Swapping side chains on a minibinder for an L3 methyltransferase

The target was the 50S ribosomal protein L3 glutamine methyltransferase from Mycobacteriales.

Target sequence: MTTAEFDSVRSLARVHADPGVYEPQEDSLLLCDVAADSGLVPGARVLDMCTGSGAVAITAALLGAREVVAFDISPRAVACAQRNARSVGVDVDVRLGSFSEAAELEPFDILLCNPPYVPSETAPTGMGLHRAWDAGEDGRVVLDPLCTRGAELLAPGGVLLVVHSEFSGPQRTREMLNTHGFGASEAGCRTIDFGPVMTARAEWLEAKGVLESGRRTEELVVLRGDKR

Starting binder sequence: MKDEDLSLEELKNELLQQLDILLRNYPDPEQAFGQVVNYMKEFVPDEKYDELFEFIFDHFREYLRKEGYSEEEIEEMYRKFSR

The predicted pose of the binder on its target:
């Protein structure tokens, strides 16, 4: 096994995001490293949800996946990922859609997801005393359906790998996976310095009591679900 | 990043496609629309934002009417998502 740092950095350096498409960053890198280290990708039928620029999907192809299908709801992301796959010289089937569209296909061996992390200041939509995951709780509108619907996208014995921040509720992700047909575990983590977006939000997070005063690092986590 | 910005018409078409997919994938239309708003906040330039918001909310409003929402409920959603 090569060092994960070496292989994934080279893979991601070959992928370029168009305007309006998520740039591959530390979360993409961590997910790719965990997928590589798992030994599960060679020969597998792989699904990449929320593919963005195609970075994760392209990495899966380079790791020797038998077949890679990638989805995004953004037409720009689909076009970007298709171009990146051609430029890298790998075969990735990039499609416009989400969970319902992926569910129309034959099940996959591995589901990879780097969900978009988009903070929302939209007023809460849920009822008062319930739910950490109503519209006012950023980062979970994709994570929650991934957890509840992910098993239907996988063949028996299939594996889900999802990356997100400590601020998006890793314990909640683990709990939802466990109750929706998976055995959940932590497959990797990495502490990173804040980028510009998180730096801009740091005082807000401190005021909410979820970020220790003065801390400018966050932990990224990859959660693994083994379909039962 | 070295690329041409999408025209206003191209952005309108993209938002419509995103909303259509999200409405098919999320039983709660408010969660579907909220994701479109999150995308707009991150990727749509400020000078185009208000026009695009009015455009895409008008489309969402017609969807909500077909789904049986009252004008009062629809206006409440408008206030929630407008900046």
């Amino acid at each position: 096994m090569t060092t994960a740092e070496f292989d994934s950095v080279r893979s991601l350096a070959r992928v370029h995001a168009d305007p309006g498409v998520y740039e591959p960053q530390e979360d993409s890198l961590l997910l790719c490293d965990v997928a590589a280290d798992s030994g599960l990708v060679p020969g597998a039928r792989v699904l990449d949800m929320c593919t963005g620029s195609g970075a994760v999907a392209i990495t899966a192809a380079l790791l020797g996946a038998r077949e890679v299908v990638a989805f995004d709801i953004s037409p720009r992301a689909v076009a970007c990922a298709q171009r990146n796959a051609r430029s890298v010289g790998v075969d990735v089937d990039v499609r416009l859609g989400s969970f319902s569209e992926a569910a129309e296909l034959e099940p996959f061996d591995i589901l990879l997801c780097n969900p978009p992390y988009v903070p929302s200041e939209t007023a809460p939509t849920g009822m008062g005393l319930h739910r950490a995951w109503d519209a006012g709780e950023d980062g979970r509108v994709v994570l929650d359906p991934l957890c509840t619907r992910g098993a239907e996208l996988l063949a028996p014995g299939g594996v889900l790998l999802v990356v997100h921040s400590e601020f998006s509720g890793p314990q909640r992700t683990r709990e939802m996976l466990n109750t929706h047909g998976f055995g959940a575990s932590e497959a990797g983590c990495r502490t990173i310095d804040f980028g510009p977006v998180m730096t801009a939000r740091a005082e807000w997070l401190e005021a909410k009591g979820v970020l220790e005063s003065g801390r400018r690092t966050e932990e990224l986590v990859v959660l693994r679900g083994d379909k039962r | 990043m070295k690329d041409e910005d999408l025209s206003l018409e191209e952005l309108k078409n993209e938002l419509l496609q995103q909303l259509d997919i999200l409405l098919r994938n999320y039983p709660d239309p408010e969660q579907a629309f909220g994701q479109v708003v999150n995308y707009m906040k991150e990727f749509v330039p400020d000078e185009k934002y208000d026009e695009l918001f009015e455009f895409i909310f008008d489309h969402f409003r017609e969807y909500l009417r077909k789904e049986g929402y009252s004008e009062e409920e629809i206006e409440e959603m408008y206030r929630k998502f407008s900046r």

Every structure and binding effect described here was predicted by computation, and none was measured.

Round 1 made four swaps in the starting binder: M1->F, N25->V, Y26->K and K80->F. The variant was predicted to bind far worse and could not be placed reliably on the target. In the parent sequence, N25 at the end of helix 1 hydrogen-bonded to the target's F99, S100 and E101, while Y26 in the next loop lay against target V141 and P145. Valine's side chain cannot hydrogen-bond and lysine has no ring, so either change may have hurt, though neither was tested alone.

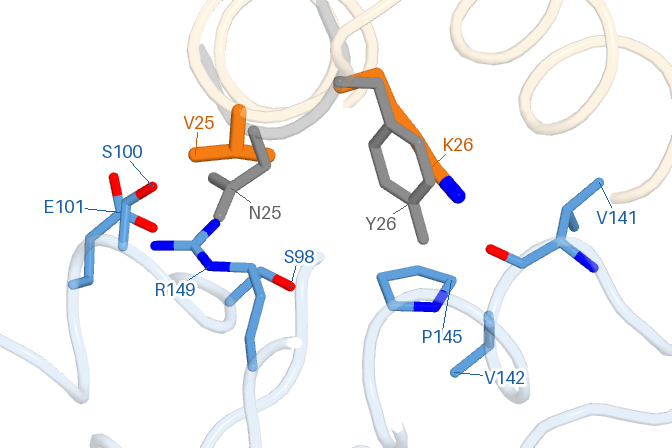
N25->V and Y26->K overlaid on the parent's pose near target S100, E101 and V141, with old side chains gray, new ones orange and target residues blue. The close-ups each come from a single predicted structure, whose polar contacts are dashed; the text goes by what most predictions agree on, which may be fewer bonds.

Round 2 tried L6->Y, Y39->L, F43->R and F81->P, and underperformed badly in silico, with no dependable bound structure. The binder's L6 and Y39 had both contacted target R76, and F43 had rested on target G20. An arginine near R76 could have been repelled, and proline could have disrupted helix 4. The starting binder remained the parent sequence.

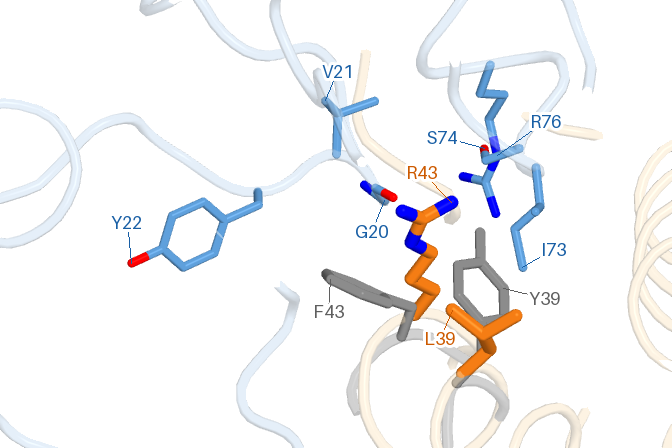
Y39->L and F43->R overlaid on the parent's pose near target G20, I73 and R76.

Round 3 combined L11->I, Q18->L, N25->S and E30->T, giving a poorer predicted binder that was dropped. Serine kept asparagine's hydrogen bonds to the backbone of target F99 and S100 but lost the one to E101, and the new L18 met target I73. The binder also shifted, separating its Q17 from target P75 and its I21 from target I73. That repositioning of helix 1 may have cost more than the new contacts returned.

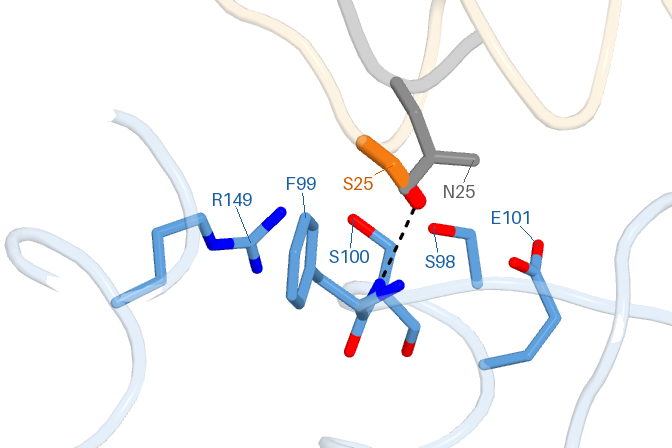
N25->S beside target F99, S100, E101 and R149.

Round 4 brought E4->S, Y26->F, E30->D and Y39->I, which were predicted to weaken binding greatly. No trustworthy complex emerged. The binder's E4 and E30 had no lasting target partners, so suspicion fell on the tyrosines: Y26 had hydrogen-bonded to the backbone of target V141, and Y39 to target R76. Both replacements lacked the hydroxyl, but their effects could not be separated.

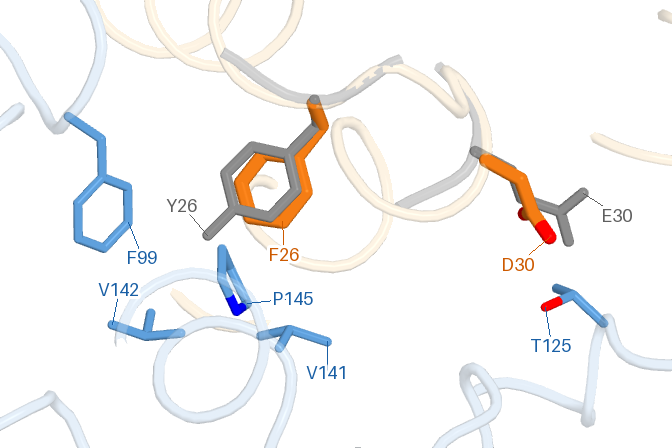
Y26->F and E30->D overlaid on the parent's pose near target F99, V141 and P145.

Round 5 paired Q18->M in helix 1 with Y39->Q in helix 2, and outperformed the parent sequence in silico. Where Q18 had only grazed the target, methionine settled against its S74 and P75, a flexible nonpolar chain plausibly suiting the proline ring. Q39 gave up tyrosine's hydrogen bond to target R76, so that bond was dispensable here. The binder shifted, its F43 moving from target G20 to R76 and its Y26 losing the hydrogen bond to target V141. Both swaps entered the parent sequence.

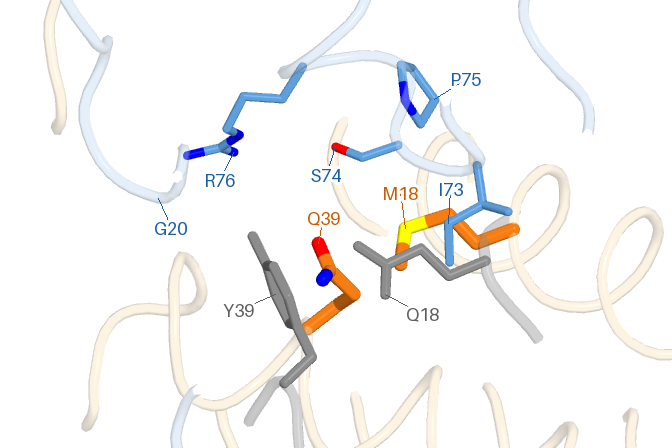
Q18->M and Y39->Q beside target I73, S74, P75 and R76.

Round 6 introduced M1->H, Q17->W, R24->N and V37->W. This was a far poorer predicted binder, and its position on the target was uncertain. On helix 1, Q17 had lain against target P75 and L96, and R24 had formed a salt bridge with target E101. Asparagine removed that positive charge, and the two tryptophans may have been too bulky for their surroundings.

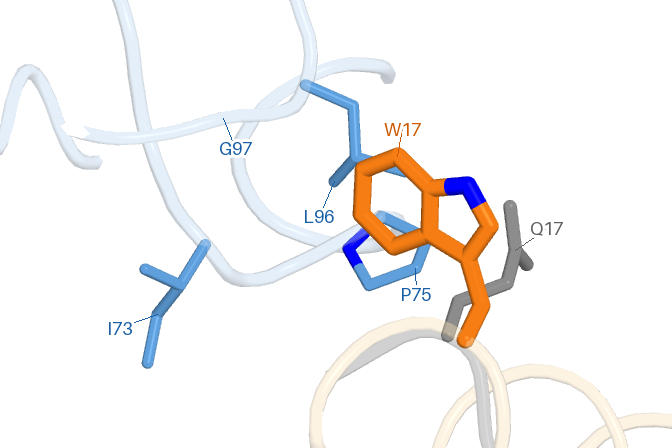
Q17->W overlaid on the parent's pose near target P75 and L96.

In round 7, M18->I, R24->W, E42->R and R83->M were predicted to weaken binding sharply. With no reliable complex to inspect, the clues came from the parent sequence. Tryptophan could not replace the salt bridge from binder R24 to target E101, and the shorter, branched isoleucine may have fitted target S74 and P75 less well than methionine.

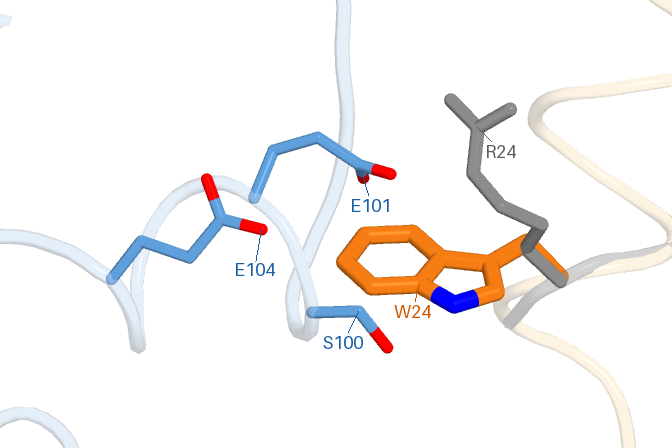
R24->W overlaid on the parent's pose near target S100, E101 and E104.

Round 8 tested L22->M, N25->Y, E42->K and F43->Y, and underperformed by a wide margin in silico. It found no convincing way to sit on the target. Binder L22 had touched target I73, and binder F43 target R76, but their replacements were fairly conservative. The likelier problem was a large tyrosine where the compact N25 had hydrogen-bonded to the target's backbone.

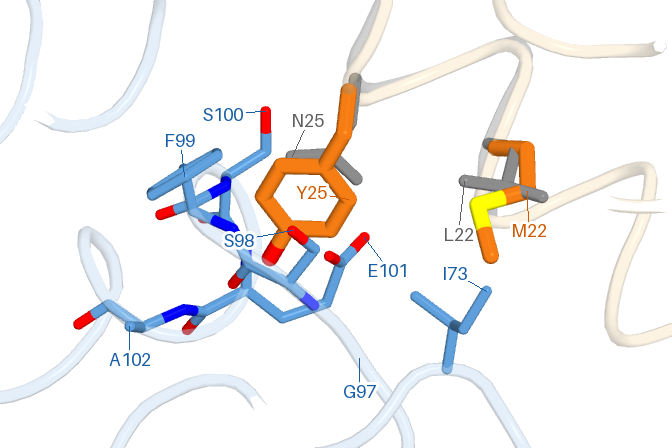
N25->Y and L22->M overlaid on the parent's pose near target I73, F99 and S100.

Round 9 made the swaps E14->D and Q39->L, and the result was predicted to bind worse. On helix 1, aspartate still touched target P75 but lost glutamate's salt bridge to target R76, probably because it is one carbon shorter. Binder L39 gained contact with target I73, and binder Y26 recovered its hydrogen bond to target V141, yet these apparently did not compensate.

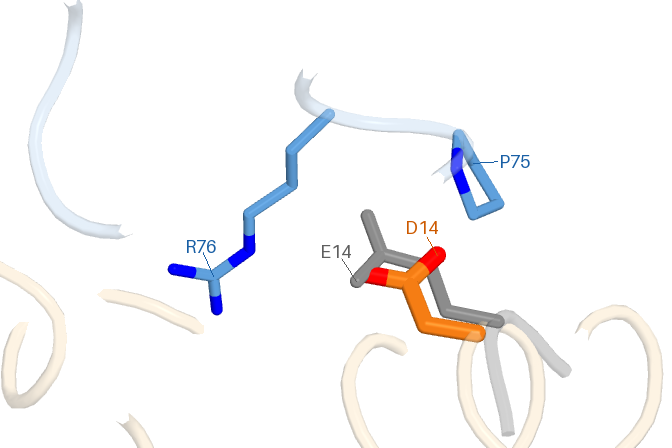
E14->D beside target P75 and R76.

Round 10, with D3->M, Q39->M and R83->L, underperformed in silico. In the binder's opening loop, position 3 moved from target P19 to R76, now without a negative charge to offer the arginine. M39 found no consistent partner, and the binder shifted so that its F43 left target R76. Any of these could have contributed, and the round 5 design remained the parent sequence.

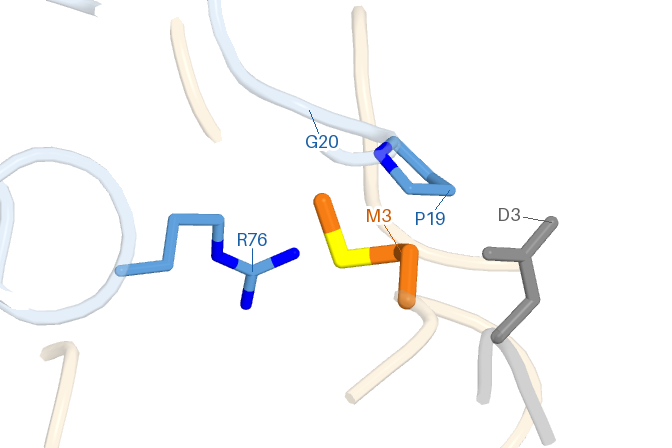
D3->M beside target P19, G20 and R76.

Round 11 put I21->V in helix 1 and N38->G and K41->D in helix 2. Together they were predicted to strengthen binding, and they joined the parent sequence. Valine kept isoleucine's contacts with target L96 and G97 and added I73. Glycine surrendered a hydrogen bond to the backbone of target D134, and D41 only skimmed the target loop around H130. Elsewhere, binder D3 gained a salt bridge to target R76, while binder M18 and Q35 reached target I73 and D134, respectively. Smaller side chains may have let both helices sit closer, though no single swap could take the credit.

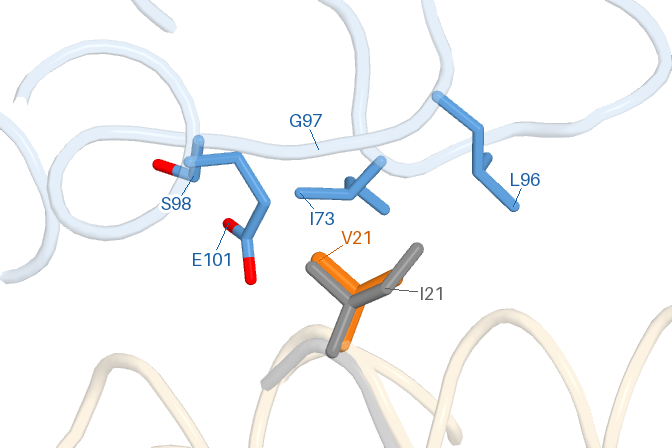
I21->V beside target I73, L96 and G97.

Round 12 applied L6->A, N25->S, E42->S and E62->K, producing a better predicted binder that became the parent sequence. Serine kept the hydrogen bonds to target F99 and S100, lost the one to E101, and nestled against F99 instead of S98. Binder Y26 also reached F99, and binder Q39 met target I73. The other three new residues made little or no contact. N25->S had also been in the poorer round 3 variant, so either its value depended on context or the accompanying swaps decided the outcomes.

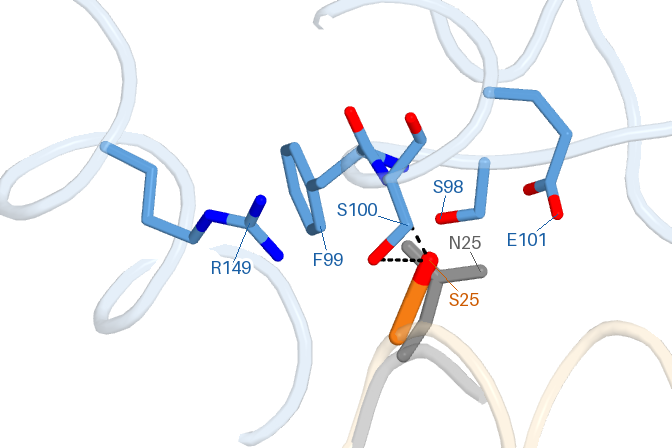
N25->S beside target S98, F99, S100 and E101.

Round 13 paired K2->I with Q35->H and was predicted to bind far worse. On helix 2, Q35 had spanned target D134 and V141, whereas histidine held only V141. The binder's Q31, Y26 and S25 also lost interactions with target V141, F99 and S100, respectively. Position 2 was marginal to the interface before and after, so the stiffer histidine ring was the more plausible cause.

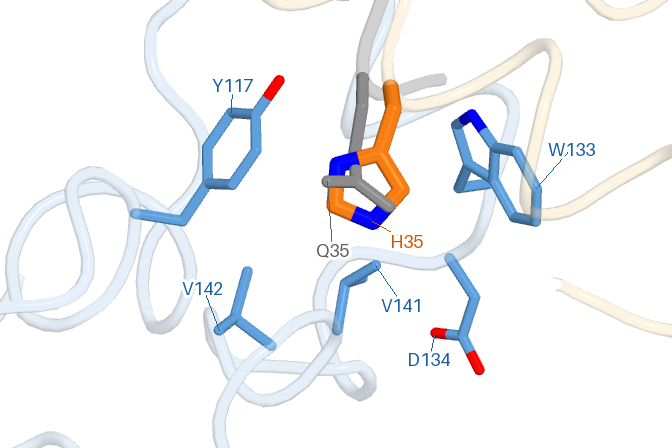
Q35->H beside target W133, D134 and V141.

Round 14 tried M18->Y, V37->W and Q39->D, which yielded a much poorer predicted binder with no credible docked arrangement. Binder M18 had covered target I73, S74 and P75, while on helix 2, V37 had touched target W133 and Q39 target I73. Two large rings may have crowded these sites, and aspartate would have put a charge beside the nonpolar I73.

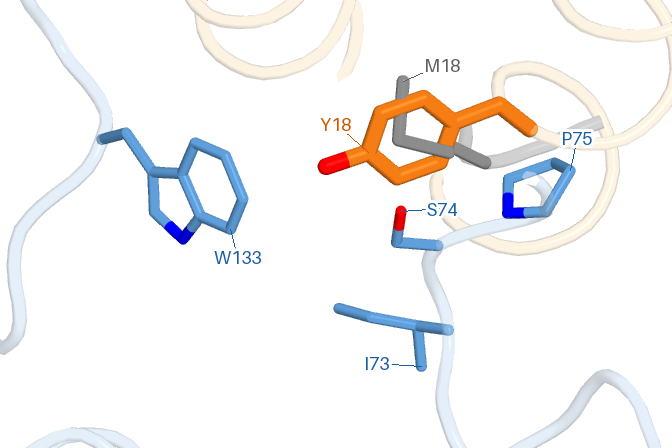
M18->Y overlaid on the parent's pose near target I73, S74 and P75.

In round 15, L22->H, Y26->S and Q35->R were predicted to weaken binding severely, and the binder's placement was left unresolved. Its L22 had leaned on target I73, its Y26 on target F99, V141 and P145, and its Q35 on target D134 and V141. Most of those partners are nonpolar, and a polar ring, a tiny serine and a long charged chain probably covered them poorly.

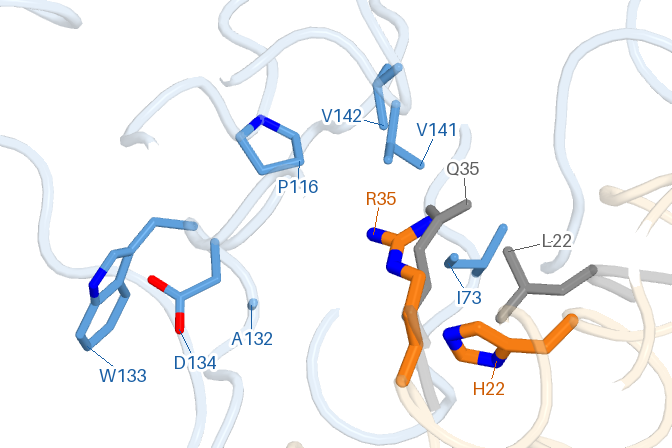
Q35->R and L22->H near target I73, D134 and V141.

Round 16 combined L11->A, Y26->Q and F81->H, and greatly underperformed in silico. Glutamine hydrogen-bonded to the backbone of target V141 but lost tyrosine's packing against F99, V141 and P145. On helix 4, histidine let go of target W133, and the binder's M1 and D3 lost contacts too. The pattern suggested that a hydrogen bond could not make up for the lost aromatic packing, though the swaps were not tested separately.

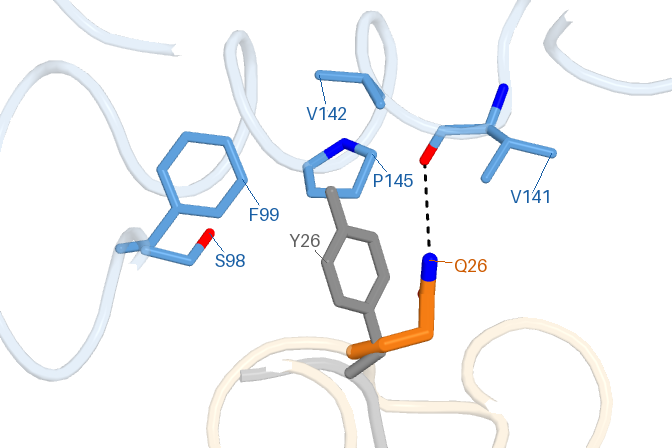
Y26->Q beside target F99, V141 and P145.

The best design overall came from round 12 and was predicted to bind far better than the start, with a confidently modelled interface. It carried L6->A, Q18->M, I21->V, N25->S, N38->G, Y39->Q, K41->D, E42->S and E62->K.

Final binder sequence: MKDEDASLEELKNELLQMLDVLLRSYPDPEQAFGQVVGQMDSFVPDEKYDELFEFIFDHFRKYLRKEGYSEEEIEEMYRKFSR

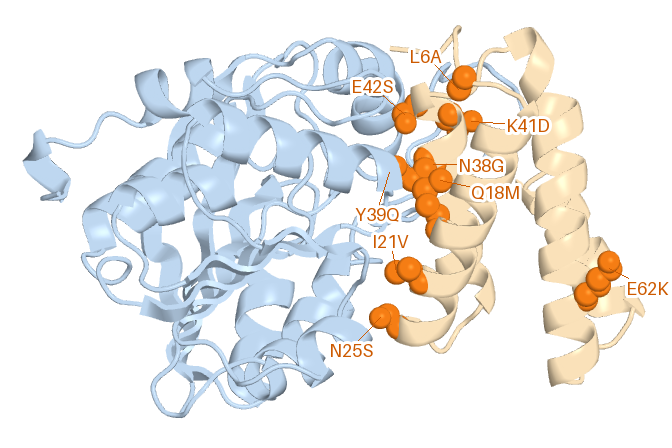
The final complex, with the target pale blue, the binder pale orange and side chains that differ from the start as orange spheres.

The predictions favored a binder whose first helix laid medium or small nonpolar side chains, M18, V21 and L22, across the target patch formed by I73, P75 and L96. Complementary charges flanked that patch: binder D3 and a full-length glutamate at 14 paired with target R76, and binder R24 with target E101. Binder position 25 suited a small hydrogen-bonding residue facing the backbone of target F99 and S100, and position 26 a tyrosine against target F99, V141 and P145. Further along, the favored binder had Q35 on target D134 and V141, V37 and F81 on target W133, and small residues at 38 and 42.

Because swaps always came in groups, these preferences remained inferences. The predictions argued against large rings at binder positions 17, 18, 25 and 37, against removing or shortening the side chains that formed salt bridges, and against replacing Y26 or Q35.